Scientist: The target is a DUF4286 family protein from Shimazuella.

Target sequence: MYIITLILELTPETDYKQIIEFYEKKIALPSLKIPAIERINCVQLISTPYNDYDTRPLRNLFYQIQISFTSEEAVEEALQMPETMGLIQRFIIFSKCKFHFFVGHEHTFYKEQPE

Starting minibinder: SEAERRAIERAADLIVDIARWLMRRAAKRGDKEKVRQIKERAKGDLLGLAKYVDYPEYVKLLDN

Predicted structure:
Amino acid sequence: MYIITLILELTPETDYKQIIEFYEKKIALPSLKIPAIERINCVQLISTPYNDYDTRPLRNLFYQIQISFTSEEAVEEALQMPETMGLIQRFIIFSKCKFHFFVGHEHTFYKEQPE
Amino acid sequence: SEAERRAIERAADLIVDIARWLMRRAAKRGDKEKVRQIKERAKGDLLGLAKYVDYPEYVKLLDN
């Protein structure tokens, strides 16, 4: 699977609970109607051992969104769709937080099932 | 408001960053028509924000 990873960073203007609720209720489910998207996985980042000055931006990360696609071409096609860019713009403007955007290749390992 | 303006500028920054990434990938494939299409679409997206951001400045970033 190919994955867009969004990591959200707090700013003084960020209402983190409101943003998570808005994404999960208003953005995630409509986004799943886009045929190229296979899965959306959300992770609330609740704690970190980082506490140094140099790690200040990392301590403000609060949410991770992973959007899975079947191919790298599907990622590129989705990012060229007006509907996709509209959702991204609306979310960024509403959220008033900083975004970190990555495209990656997922490789998953599973535990063996006991019999 | 100042908070709203900063958020709109972040959206414009991301539009440019995504477009430049897509253009670089298309250019590596030798697809000059796709590069042009991506650039024109990004200009359209930025035009929707033109009341709030320095549109000519953002459009210049697409030339890199």

Nothing here has been made or measured; all structures and effects on binding are predictions.

Scientist: What does Ala11Val do in the binder's first helix?

Colleague: Ala11 rests against the target's Ile92 and Ile93. With valine, the variant scores about level with the starting design, which remains the incumbent. Val11 keeps those contacts and reaches the target's Gln89, but the binder's Ile15 loses it, so the changes may cancel.

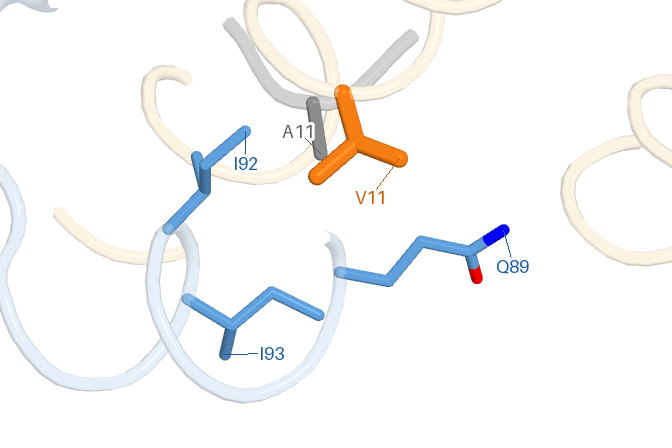
Ala11Val beside the target's Gln89, Ile92 and Ile93, with the old side chain gray, the new one orange and target residues blue. These views use one predicted model apiece and draw its polar contacts as dashes; some don't hold up in repeat predictions, and the text doesn't count them.

Scientist: And Arg25Asn, farther along that helix?

Colleague: Arg25 lies against the target's Glu72 and Glu76, forming salt bridges with both. The modelled interaction is essentially unchanged. Asn25 gives up Glu72 but touches and hydrogen-bonds to Glu76. Exposed salt bridges often contribute little because water competes for the charges, which may apply here.

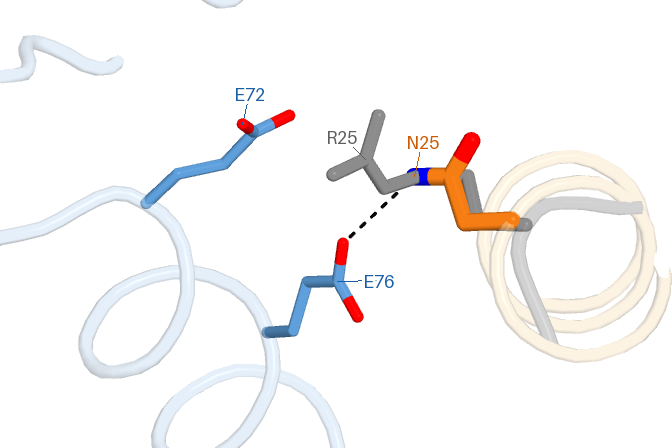
Arg25Asn with the target's Glu72 and Glu76.

Scientist: What about Arg10Phe?

Colleague: Arg10, also in the first helix, leans on the target's Lys98. The variant scores about even with the incumbent. Phe10 meets the target's Ile92 and Phe99 instead, while the binder's Ala7 and Ala11 lose the target's Ile93, and its Leu14 loses Phe101. The ring seems to trade one set of hydrophobic contacts for another.

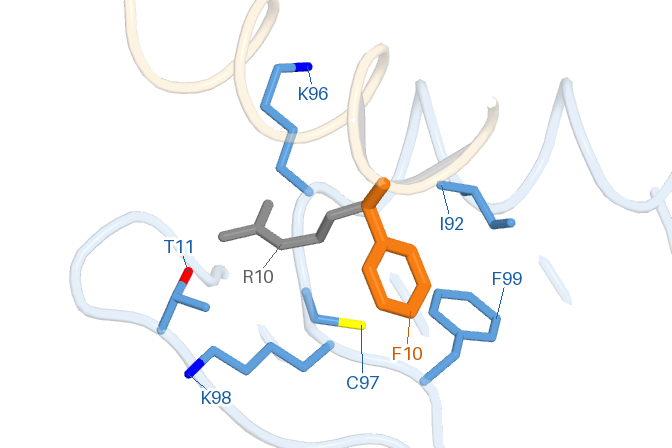
Arg10Phe with target residues including Ile92, Lys98 and Phe99.

Scientist: How does Leu49Tyr fare in the second helix?

Colleague: Leu49 only grazes the target's Gln89 and Ile93. The modelled interaction gets stronger, and this variant becomes the incumbent. Tyr49 settles against both residues and hydrogen-bonds to Gln89, while the binder's Arg10 gains contact with the target's Cys97. Tyrosine probably suits this mixed surface by offering longer reach, a ring for the nonpolar part and a hydroxyl for the polar part.

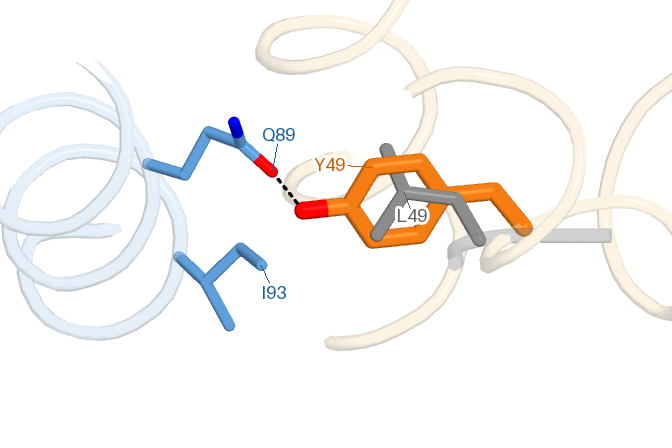
Leu49Tyr with the target's Gln89 and Ile93.

Scientist: With Tyr49 in place, what does Leu22Ile do?

Colleague: Leu22, in the first helix, contacts the target's Glu76 and Leu79. The mutation makes no clear difference to predicted binding. Ile22 keeps both and adds Gln80. The binder's Trp21 gains the target's Val75, while its Arg25 fits less closely against Glu76. Either hydrophobic shape appears acceptable.

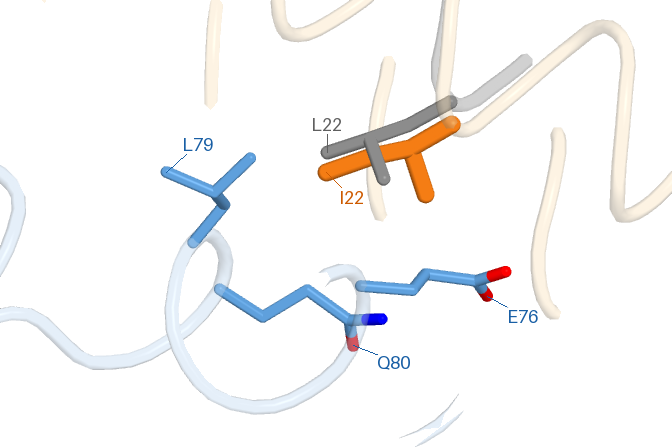
Leu22Ile with the target's Glu76, Leu79 and Gln80.

Scientist: And Ile18Glu?

Colleague: Ile18 sits mid-helix against the target's Leu79, Met85 and Phe101. This variant scores far below the incumbent. Glu18 still touches Leu79 and Met85 but loses Phe101. It probably pays heavily for taking a charge out of water and placing it among hydrophobic side chains.

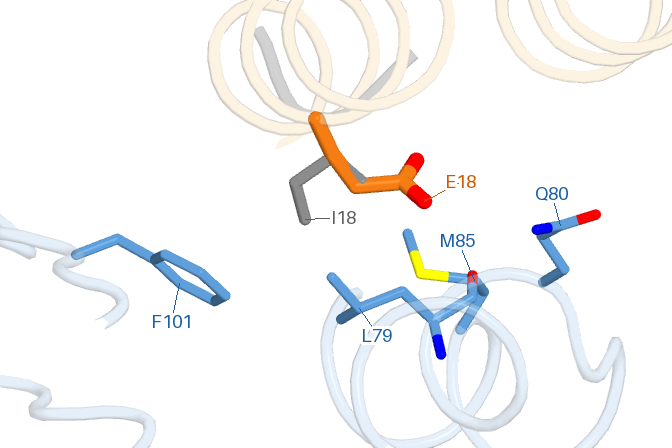
Ile18Glu with the target's Leu79, Gln80, Met85 and Phe101.

Scientist: What happens with Ile15Tyr, a helical turn earlier?

Colleague: Ile15 touches the target's Gln89. The modelled interaction gets weaker. Tyr15 keeps Gln89 and adds Met85, but the binder's Arg10 loses the target's Cys97. The ring may be too bulky for the helix to sit well, despite the added contact.

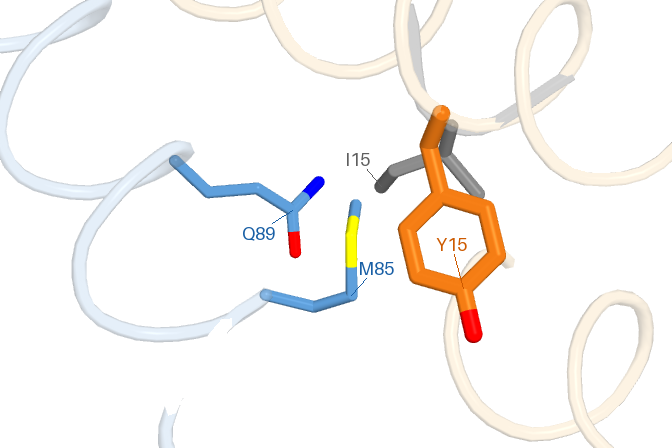
Ile15Tyr with the target's Met85 and Gln89.

Scientist: What about Glu4Asp, near the binder's N-terminus?

Colleague: Glu4 just brushes the target's Lys96. The variant scores much like the incumbent. Asp4 forms a salt bridge with Lys96, but a charge pair at the edge of the interface is probably too exposed to add much.

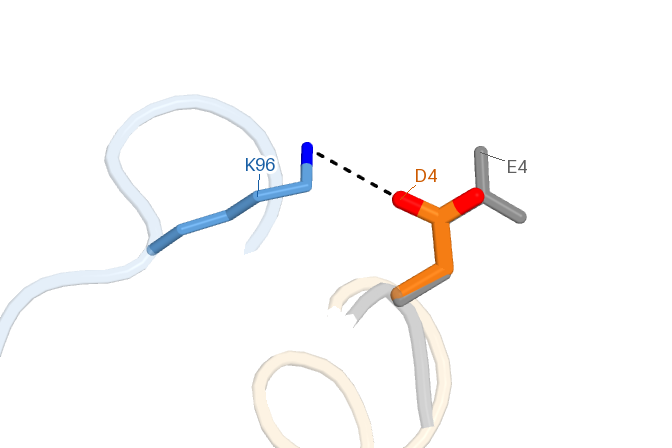
Glu4Asp with the target's Lys96.

Scientist: And Lys34Ser, in the second helix?

Colleague: Lys34 has only a faint contact with the target's Gln80. Predicted binding holds steady. Ser34 has no lasting contact with the target, which suggests the lysine contributes little in this design.

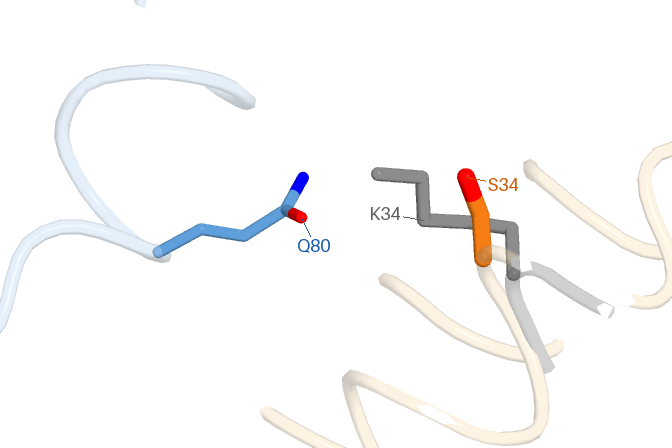
Lys34Ser with the target's Gln80.

Scientist: How does Ile15Val compare?

Colleague: This shortens the isoleucine lying against the target's Gln89. The variant scores above the incumbent and replaces it. Val15 retains that contact, and the binder's Asp45, in the second helix, gains a hydrogen bond to Gln89. Taken with the tyrosine result, this suggests that space is tight and a smaller side chain lets Gln89 meet other partners.

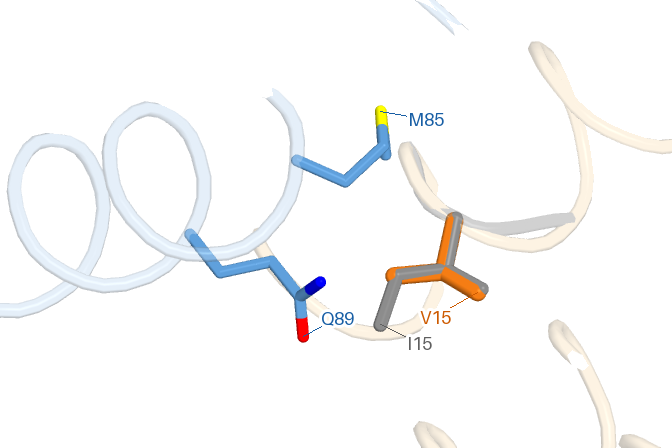
Ile15Val with the target's Met85 and Gln89.

Scientist: Building on Tyr49 and Val15, what does Ile18Gln do?

Colleague: Ile18 still nestles against the target's Leu79, Met85 and Phe101. With glutamine, the modelled interaction gets much weaker. Gln18 loses Phe101, just as glutamate does, and a hydrogen bond that the incumbent's Lys34 makes to the target's Gln80 disappears. Glutamine is neutral, so charge alone cannot explain both results. The patch seems to need a nonpolar side chain, perhaps with isoleucine's branched shape.

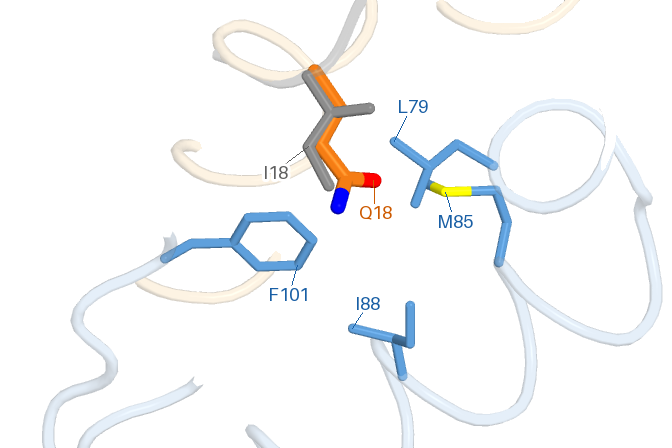
Ile18Gln with the target's Leu79, Met85, Ile88 and Phe101.

Scientist: And Leu14Ala?

Colleague: Leu14, in the first helix, lies against the target's Ile92 and Phe101. The modelled interaction gets stronger, making this variant the incumbent. Ala14 only skims Ile92 and no longer reaches Phe101, so the contacts do not explain the gain. Relief of crowding or alanine's preference for helices might contribute, but both are guesses.

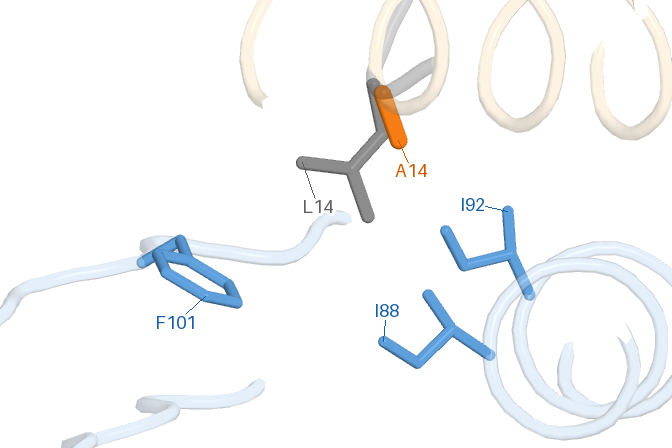
Leu14Ala with the target's Ile88, Ile92 and Phe101.

Scientist: With Ala14 carried forward too, what about Lys51Asp?

Colleague: Lys51 is in a binder loop, with no persistent target contact. The variant scores on a par with the incumbent. Asp51 also stays clear of the target, probably why reversing the charge matters so little.

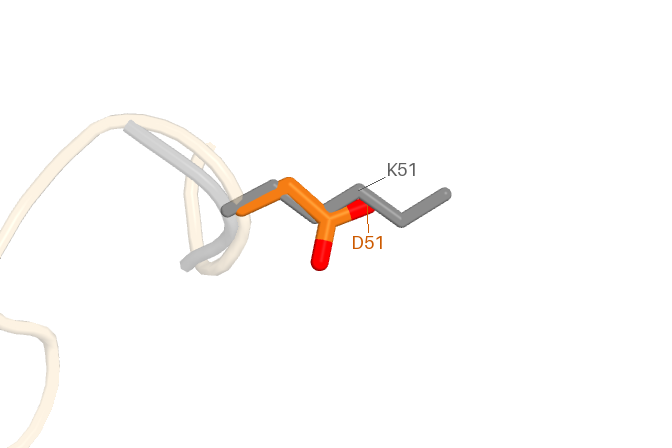
Lys51Asp, with no target residue near enough to be drawn.

Scientist: What does Ile8Ala do?

Colleague: Ile8, early in the first helix, presses against the target's Ile93. This variant scores below the incumbent. Ala8 makes no steady target contact, and the binder's Ala3, Ala7 and Ala11 lose the target's Glu13, Lys96 and Gln89, respectively. The isoleucine's hydrophobic bulk probably steadies this whole stretch against the target.

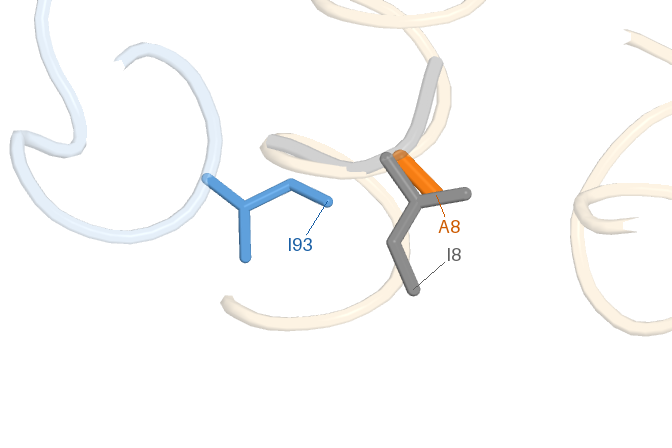
Ile8Ala with the target's Ile93.

Scientist: And Glu33Ala?

Colleague: Glu33, in the second helix, has no regular partner on the target. The modelled interaction stays about the same. Ala33 has none either, so the position appears to lie outside the interface.

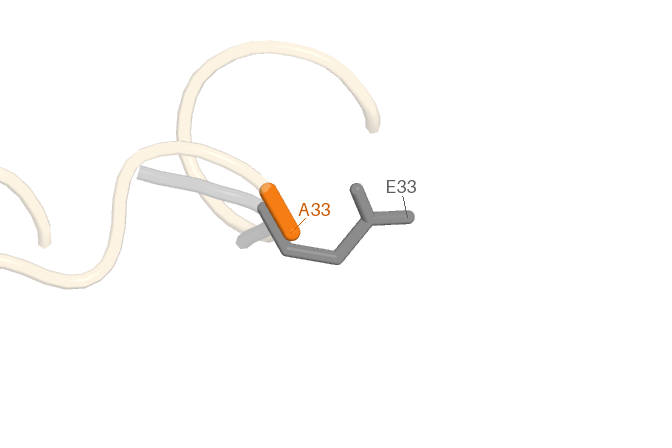
Glu33Ala, with no target residue within drawing range.

Scientist: How about Arg41Glu, in the same helix?

Colleague: Arg41 hydrogen-bonds to the backbone of the target's Gln80. The variant scores roughly level with the incumbent. Glu41 gives up that bond and only brushes the target's Pro82, so the bond seems dispensable.

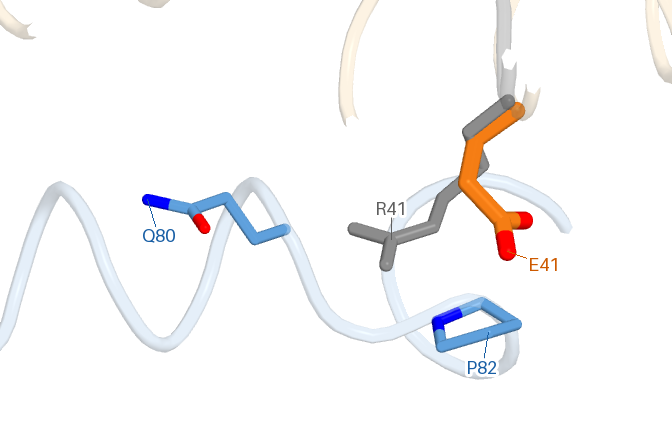
Arg41Glu with the target's Gln80 and Pro82.

Scientist: What happens with Ala7Glu?

Colleague: Ala7, in the first helix, fits against the target's Ile93 and Lys96. The modelled interaction gets weaker. Glu7 keeps both contacts but brings its negative charge close to the target's Glu13. The binder's Ala3, Ile8 and Arg10 also lose the target's Glu13, Ile93 and Lys98, respectively. Repulsion and added bulk probably both unsettle the helix.

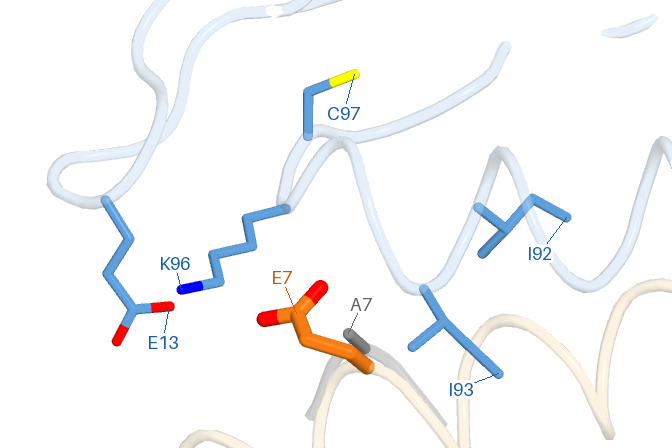
Ala7Glu with target residues including Glu13, Ile93 and Lys96.

Scientist: Which design comes out best overall?

Colleague: The one carrying Leu49Tyr, Ile15Val and Leu14Ala. It scores far above the starting design, and its interface is predicted with confidence.

Final sequence: SEAERRAIERAADAVVDIARWLMRRAAKRGDKEKVRQIKERAKGDLLGYAKYVDYPEYVKLLDN

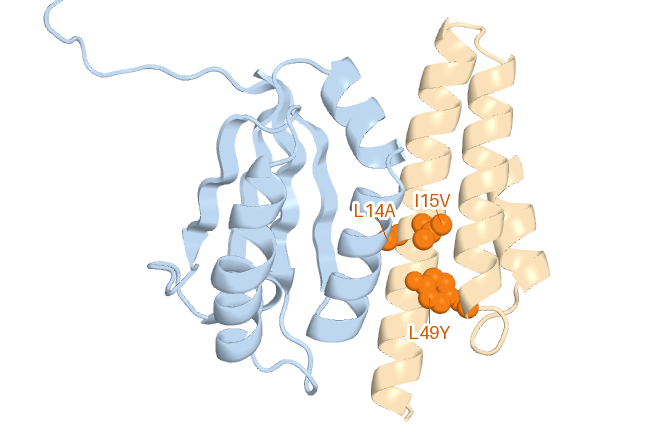
The final complex, with the target pale blue, the binder pale orange and side chains that differ from the start as orange spheres.

Scientist: So what does this target want from a binder?

Colleague: The predictions favor a helix anchored by hydrophobic side chains, above all the binder's Ile18 against the target's Leu79, Met85 and Phe101, and also its Ile8 against Ile93. They favor compact residues between and beside those anchors: alanine at binder positions 7 and 14, and valine at 15. From the second helix, Tyr49 covers the target's Gln89 and Ile93 and joins Asp45 in hydrogen-bonding to Gln89.

The binder's Trp21 and Leu22 extend the interface around the target's Glu76 and Leu79. Isoleucine serves equally at 22, while Trp21 is never varied, so its importance is unknown. Individual charge changes at binder positions 10, 25, 33, 34, 41 and 51 have little predicted effect. The predictions disfavor a polar or charged residue at 18, a bulky ring at 15, trimming Ile8 to alanine, and an acidic side chain at 7, near the target's Glu13.